# An antibody Fv against a plasmid maintenance system killer protein

An arginine on a loop of the target lay between the two chains of the starting antibody, touched by both VH and VL. The target was the plasmid maintenance system killer from Alphaproteobacteria, possibly just one domain of it. All structures and effects on binding described here came from calculation rather than experiment.

Target sequence: MREFQSFDRQGWKRLEILDAAMSLADLAGLPSNRLEALKGDRAGQYSVRINQQWRICFEWAASARGPSHVEIVDYH

Starting Fv: VH: QVQLVQSGAELKKPGSSVKVSCKASGYTSIIIDINWVKQAPGQGLEWIGRIVIDLDITHYNQDFKDKATLTVDKSTNTAYMELSSLRSEDTAVYYCARSGADGKYDWGQGTLVTVSS VL: DIQMTQSPSTLSASVGDRVTITCKASENIEDYLSWYQQKPGKAPKLLIYGADSLETGVPSRFSGSGSGTDFTLTISSLQPDDFATYYCGQGYDEPLTFGQGTKVEVK

Predicted structure:
């Protein structure tokens, strides 16, 4: 259960960081976010890292004040 | 497969500048977070800065903000580092290193820049 | 800035020894810790990422452990190819920083 507790805390922390960000540049300023712009089926989306398995995918329209369509994705 | 290929060694005179390239290939994402690292002869590793290619976001180590300029060519997925006003202490091997969401760092082969009078 | 302190700075060992290198971060860096091996004239080679994940092609005698501030690289049975300098590096926050290195040399 420690593994599940660690995942919950890491996921919670990343969601709070994402929610507090004022721009994509804010997200990029913390390298542990591992900010990426996605390709292919997810073109137009971005992601930040939770851990080795999970990422948060989201959209950020030009001039938007925050992310939208936030989804936790299994990246393995 | 992910690869970072750097430009070749440079021999430069003091006061000149040099531009080192780092071509990234094999990535499935169009954002590449490219870091630059200096290793002077017999020394450890020192982070210069990073650039996120598709977002044109550039951050510098304060110690290098007046020495290095990082740029990107999105059409070729190539990052560049320009070192200005070269001095003997700029002699080093310079590495590019990519970090991605998988948590791995992929390193280029290094570029030796030698500054001699 | 997050300081990374390795110990020891130099380690003399024989083939077959169990080698332990430690890395301490001045702040909590979660699992954003990598271990590198470097031989003279070569680029650093990634061994361990995410504190404890073994990079593809790296022998299983290498392992990493720890999280937060205290991390360990272990070589379970040292081989001739393992004499090298080892670095830890953190990727949690800017500026990205590295330990000063640990040289593992023949006893």
């Amino acid at each position: 259960m420690r593994e599940f507790q660690s995942f919950d805390r890491q996921g919670w922390k990343r969601l709070e960081i994402l929610d507090a960000a004022m721009s994509l540049a804010d997200l990029a300023g913390l390298p542990s976010n591992r900010l990426e712009a996605l390709k292919g089926d997810r073109a137009g989306q971005y992601s930040v890292r939770i851990n080795q398995q999970w990422r948060i995918c989201f959209e950020w329209a030009a001039s938007a004040r925050g992310p939208s369509h936030v989804e936790i994705v299994d990246y393995h | 497969q992910v690869q970072l290929v750097q430009s070749g060694a440079e021999l430069k005179k003091p006061g000149s500048s040099v531009k080192v390239s780092c071509k990234a290939s094999g990535y499935t994402s169009i954002i590449i977070d490219i870091n630059w690292v200096k290793q002077a002869p017999g020394q450890g590793l020192e982070w210069i800065g990073r650039i996120v290619i598709d977002l044109d976001i550039t951050h510098y180590n304060q110690d290098f903000k007046d020495k290095a300029t990082l740029t990107v060519d999105k059409s070729t997925n190539t990052a560049y580092m320009e070192l200005s006003s070269l001095r003997s202490e700029d002699t080093a091997v310079y590495y590019c290193a990519r970090s991605g969401a998988d948590g791995k760092y992929d390193w280029g082969q290094g570029t030796l820049v030698t500054v001699s009078s | 800035d997050i300081q990374m302190t390795q110990s020891p700075s130099t380690l003399s060992a024989s083939v077959g020894d169990r080698v332990t290198i430690t890395c301490k971060a001045s702040e909590n860096i979660e699992d954003y810790l990598s271990w590198y091996q470097q031989k003279p004239g070569k680029a650093p080679k990634l061994l361990i990422y995410g504190a404890d994940s073994l990079e593809t092609g790296v022998p299983s005698r290498f392992s990493g452990s720890g999280s937060g501030t205290d991390f360990t690289l272990t070589i379970s049975s040292l081989q001739p190819d393992d004499f090298a300098t080892y670095y830890c590096g953190q990727g949690y926050d800017e500026p990205l920083t590295f330990g000063q290195g640990t040289k593992v040399e023949v006893k």

Numbering runs sequentially along each chain. Binder residues are marked VH or VL, and unmarked residues belong to the target. The central arginine was R34, with K13, R14 and R49 forming a basic patch opposite VL. Each variant was built on, and compared with, the current lead.

## CDR-H1 and CDR-L3

VH T28Y was predicted to be neutral, so the starting design remained the lead. The CDR-H1 threonine had only grazed K39, and the tyrosine found no lasting partner. VH I30 also lost its packing on A37, at no evident cost.

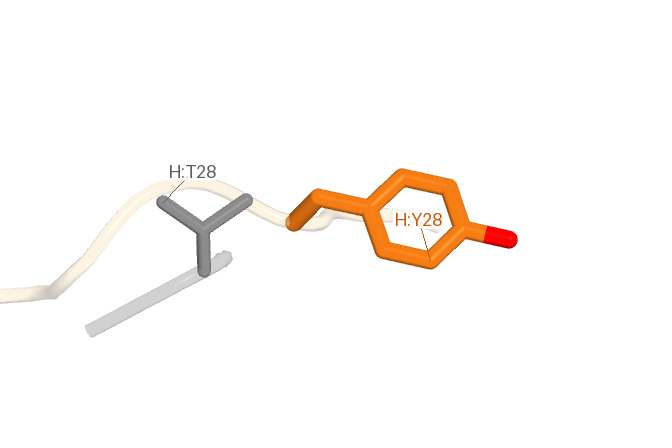
VH T28Y with the old binder laid onto the new pose, old side chain gray and new orange; target residues, blue in these close-ups, are too distant to appear here. Only one of the repeated predictions is pictured each time, with dashes for its possible hydrogen bonds; the text counts only contacts that most of the models share.

With VL E94N, predicted affinity increased, and the variant became the current lead. Like the glutamate, this CDR-L3 asparagine rested against P31, but it added a hydrogen bond to the backbone of G29. An amide can donate to a backbone carbonyl where a carboxylate cannot, which probably outweighed the loss of VH R50's contact with P31.

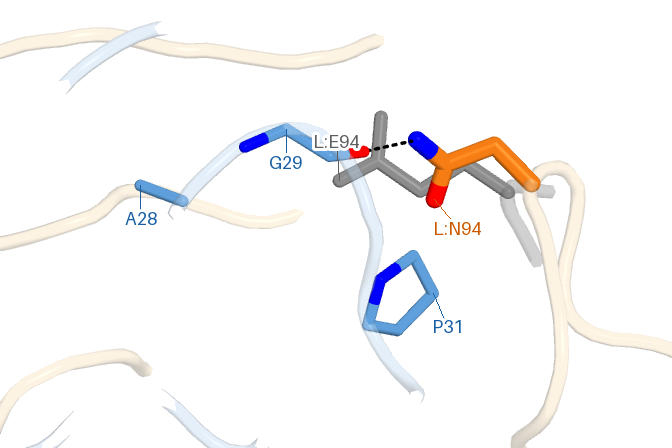
VL E94N beside target A28, G29 and P31.

The pair VL Y92N and VL L96A came out far behind in the prediction. The tyrosine had hydrogen-bonded to K13 and held S32 through packing and backbone hydrogen bonds, while the leucine lay against P31. The variant could not be docked with confidence. Shrinking both side chains may have removed too much of CDR-L3's grip, though neither was tested alone.

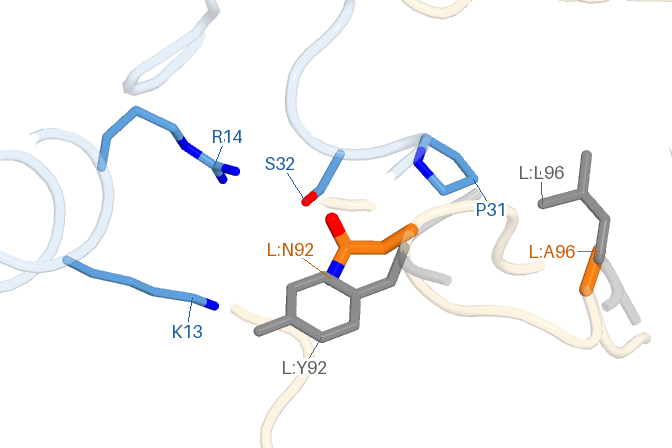
VL Y92N and VL L96A with target K13, R14, P31 and S32.

Combining VH I32V with VL D93P also ranked far worse. The isoleucine had leaned on E36 and the aspartate on L30, but the variant's pose was too uncertain to show what became of those contacts. Proline might have distorted CDR-L3, or valine might have left a gap beside the target loop.

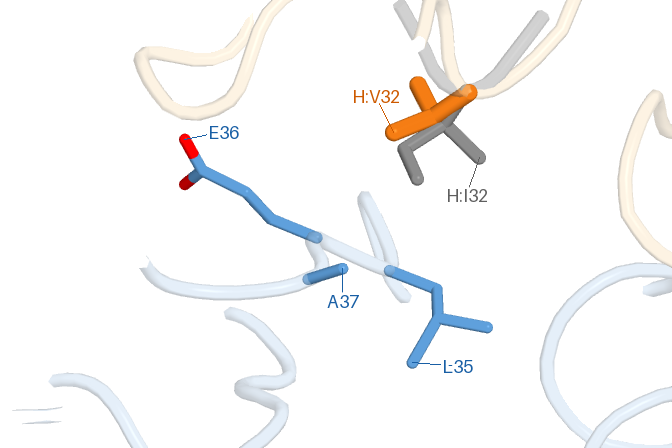
VH I32V laid onto the earlier design's pose, near target L35, E36 and A37.

## CDR-L1 and CDR-H2

VL Y32H left predicted affinity about where it was and was not kept. In CDR-L1, the tyrosine had hydrogen-bonded to R14, R49 and the S32 backbone while lying against S32, R34 and R49. Histidine preserved the packing and traded those bonds for one to R34, apparently a fair exchange.

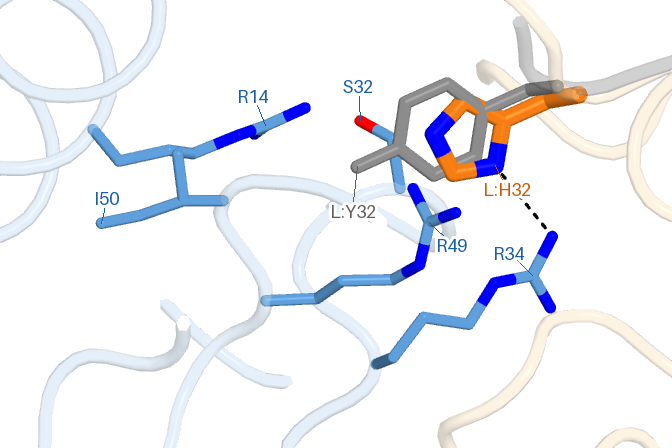
VL Y32H among target R14, S32, R34, R49 and I50.

Together, VH Y27R and VH L55F were predicted to strengthen binding, and both entered the current lead. Neither residue at VH 27 held a persistent contact. In CDR-H2, however, the leucine had reached only L24, whereas phenylalanine also covered A28 and L35. Fuller burial of this nonpolar patch is the likelier explanation, although the swaps were not separated. Nearby, VH R50 shifted its backbone hydrogen bond from A28 to G29 and regained P31, while VL G91 lost its bond to R34.

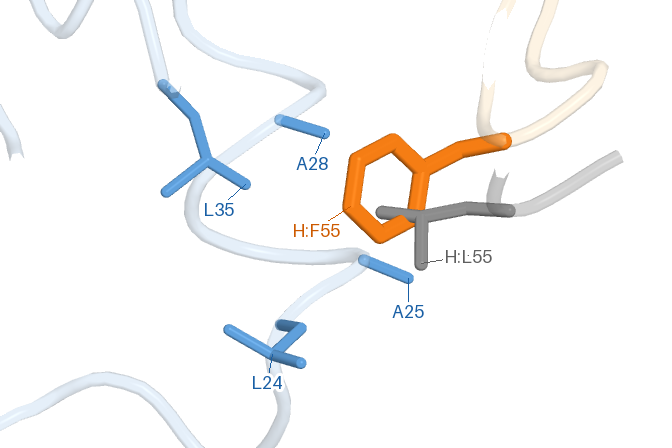
VH L55F with target L24, A25, A28 and L35.

Predicted affinity decreased sharply with VH R50L plus VH A101Q. The CDR-H2 arginine had bonded to the G29 backbone and lain against P31, but leucine merely brushed A28. In CDR-H3, glutamine kept the alanine's contact with E36 without its backbone hydrogen bond to R55. VH F55 also slipped off A28 and L35, so the damage may have been spread across the VH side.

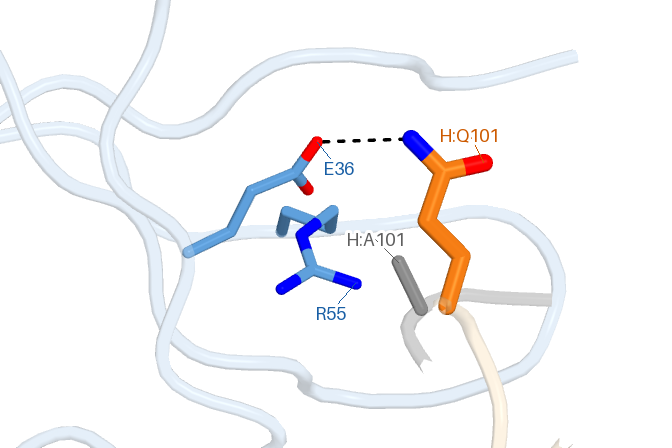
VH A101Q near target E36 and R55.

A variant carrying VL Y32F and VL S53I ranked worse. Phenylalanine packed as the tyrosine had, but lacked the hydroxyl and made no hydrogen bonds. In CDR-L2, isoleucine replaced the serine's hydrogen bond to Q52 with simple packing. Both swaps put nonpolar groups against polar partners, and either could have been responsible.

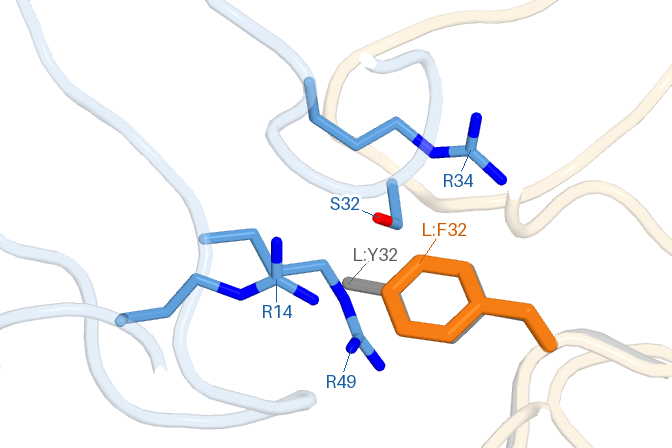
VL Y32F with target R14, S32, R34 and R49.

On its own, VL Y32W was predicted to be strongly deleterious. Tryptophan still lay against S32, R34 and R49, but the tyrosine's hydrogen bonds were gone and none replaced them. Unlike histidine, the bulky indole seemed unable to bring its polar nitrogen to a partner among the arginines.

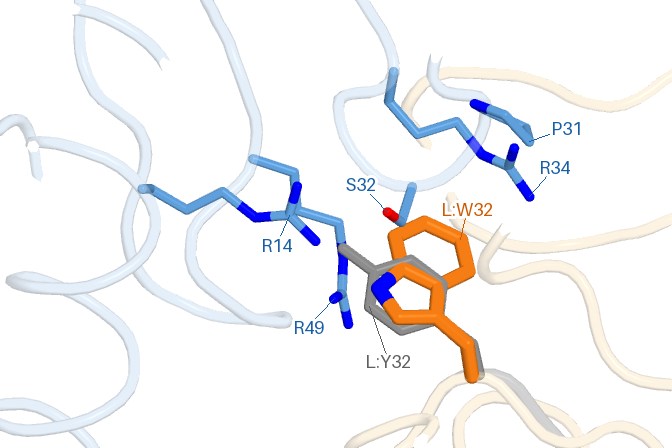
VL Y32W with target R14, P31, S32, R34 and R49.

VH I32L with VL Y32N ranked level with the current lead, which stayed in place. Leucine gave up the isoleucine's packing on R34, and asparagine exchanged all the tyrosine's contacts for a hydrogen bond to R34. VH S99 and VH Y105 gained bonds to that arginine too. These polar contacts may have compensated, suggesting that a ring was not essential at VL 32.

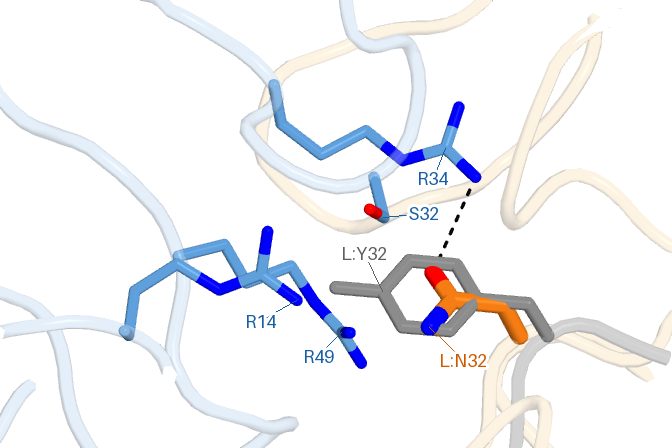
VL Y32N with target R14, S32, R34 and R49.

Pairing VH R50M with VL Y32R was predicted to weaken binding. Methionine lost the bond to the G29 backbone and only skimmed G29 and P31. The new VL arginine bonded to the backbones of S32, R49 and I50, but brought positive charge close to R14 and R34. Repulsion plausibly contributed, as did the loss of the salt bridge from VL D31 to R49 and the bond from VL S53 to Q52.

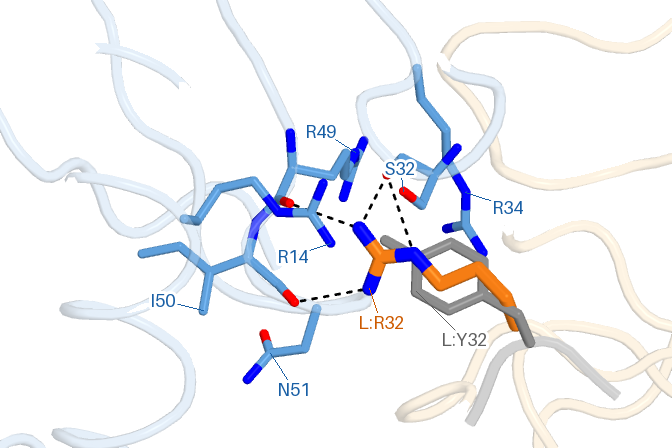
VL Y32R among target R14, S32, R34, R49, I50 and N51.

## CDR-H3 and its neighbours around R34 and R49

VH I57Y and VH G103P together came out ahead in the prediction and were carried into the current lead. The CDR-H2 isoleucine had touched A25, whereas tyrosine lay over A28 and G29, small residues that leave room for a flat ring. In CDR-H3, glycine had hardly reached R34, while proline packed against R49 and may have stiffened the loop. VH D33 gained a salt bridge to R34, VH R50 returned to the A28 backbone, and VH H59 left G29. Neither swap could be credited alone.

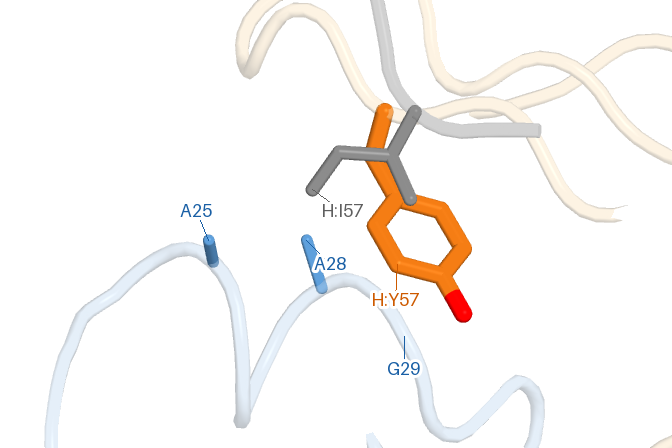
VH I57Y over target A25, A28 and G29.

The swaps VH D102L and VL Y32L caused a large decrease in predicted affinity. At VH 102, aspartate and leucine alike only grazed R34. At VL 32, leucine kept the packing on S32 but lost the tyrosine's bond to its backbone and all contact with R49. The VH D33 salt bridge to R34 also disappeared. Removing an acid and a hydroxyl near so many arginines was a plausible cause.

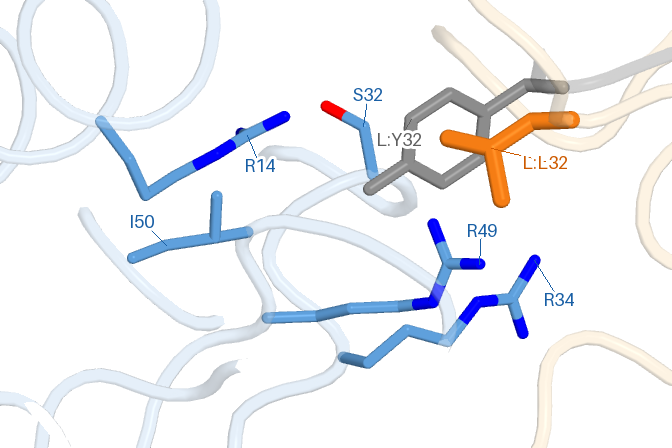
VL Y32L with target R14, S32, R34, R49 and I50.

VH R50V combined with VH P103E was predicted to be neutral and was not adopted. Valine gave up the arginine's contacts with A28 and P31, but also removed a positive charge from beside R34. Glutamate packed on R49 as proline had and added a salt bridge to it, while the bridge from VH D33 to R34 was lost. Gains and losses may have cancelled.

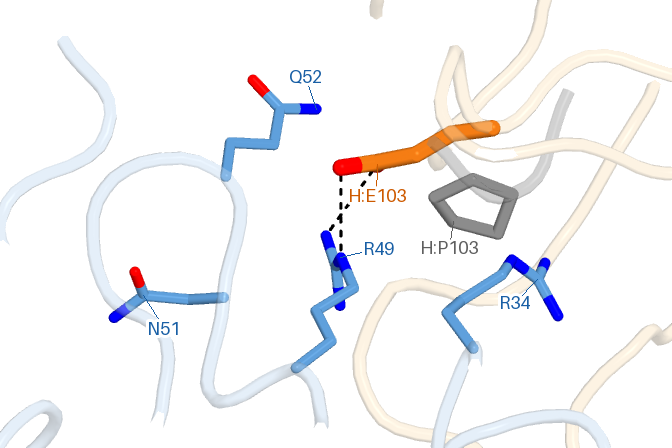
VH P103E near target R34, R49, N51 and Q52.

By itself, VH P103Y ranked far worse. Tyrosine kept the contact with R49 and added a hydrogen bond to R55, while VH S99 lost its backbone bond to R34 and VH I30 left E36. The previous variant had shared those losses, so the contacts did not fully explain the drop. The large ring may have strained CDR-H3.

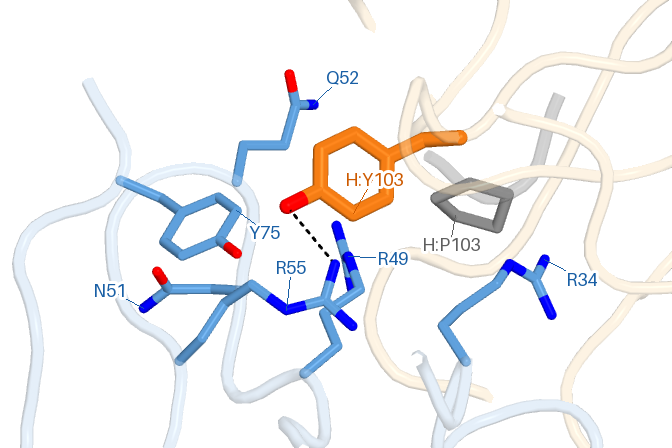
VH P103Y with target R34, R49, N51, Q52, R55 and Y75.

Binding was predicted to weaken greatly with VL D31I and VL Y32F. Isoleucine gave up the aspartate's salt bridge to R49 and scarcely met Q52, while phenylalanine retained only the packing on S32. VH A101 gained a backbone bond to R49, but that apparently could not make up for the arginine losing its CDR-L1 partners.

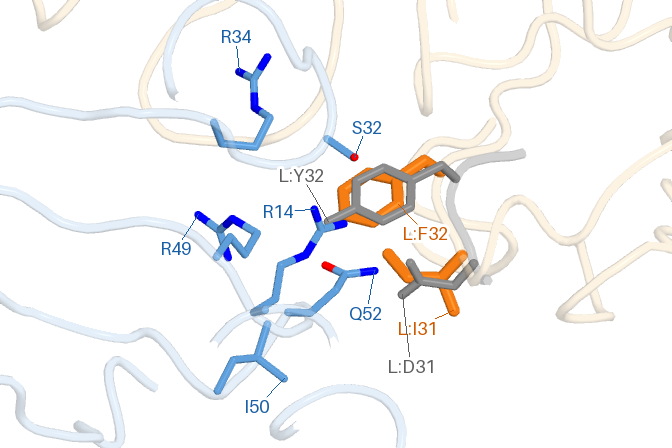
VL Y32F and VL D31I with target R14, S32, R34, R49, I50 and Q52.

VH R50Y came out behind in the prediction. Tyrosine reproduced the arginine's bond to the A28 backbone and its packing on P31, without the like charge near R34, and VH D54 gained a salt bridge to K39. The cost may have been indirect, since VH F55 lost A28, VH I30 lost E36 and VH S99 lost its backbone bond to R34.

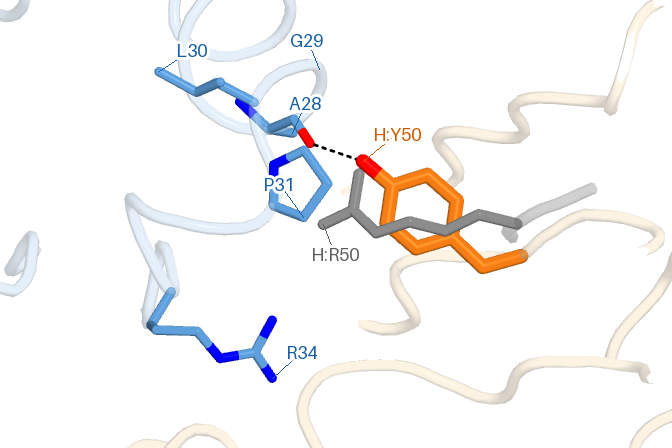
VH R50Y with target A28, G29, L30, P31 and R34.

## The whole interface

The best design carried VL E94N together with VH Y27R, L55F, I57Y and G103P. It ranked far better than the start, and its interface was modelled with confidence.

Final Fv: VH: QVQLVQSGAELKKPGSSVKVSCKASGRTSIIIDINWVKQAPGQGLEWIGRIVIDFDYTHYNQDFKDKATLTVDKSTNTAYMELSSLRSEDTAVYYCARSGADPKYDWGQGTLVTVSS VL: DIQMTQSPSTLSASVGDRVTITCKASENIEDYLSWYQQKPGKAPKLLIYGADSLETGVPSRFSGSGSGTDFTLTISSLQPDDFATYYCGQGYDNPLTFGQGTKVEVK

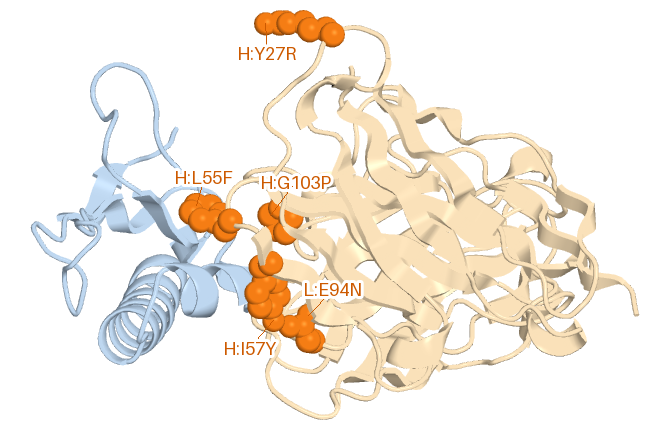
The final complex, with the target pale blue, the binder pale orange and side chains that differ from the start as orange spheres.

The predictions favored acidic and polar partners for the target's basic residues: VL E30 for K13 and R14, VL D31 for R49, and VH D33 with the CDR-H3 backbone for R34. VL S53 supplied a hydrogen bond to Q52. VL 32 suited a modestly sized polar side chain, with tyrosine, histidine and, in a paired swap, asparagine faring alike. Tryptophan was disfavored there, as was every variant containing phenylalanine, leucine or arginine at that position.

Around L24, A28, G29 and L35, the predictions favored aromatic cover from VH F55 and VH Y57, though each arrived with another swap. The backbone at A28 and G29 suited hydrogen-bond donors such as VH R50 and VL N94. Replacing VH R50 broke even only when glutamate was also placed at VH 103, a position facing R49 where proline served well and tyrosine did not.

Along L30, P31 and S32, the predictions favored keeping VL Y92, D93 and L96, since both variants that altered them lost a dependable pose. The main things to avoid were shrinking those CDR-L3 side chains, adding bulk at VL 32 or VH 103, and stripping polar groups from beside the target's arginines.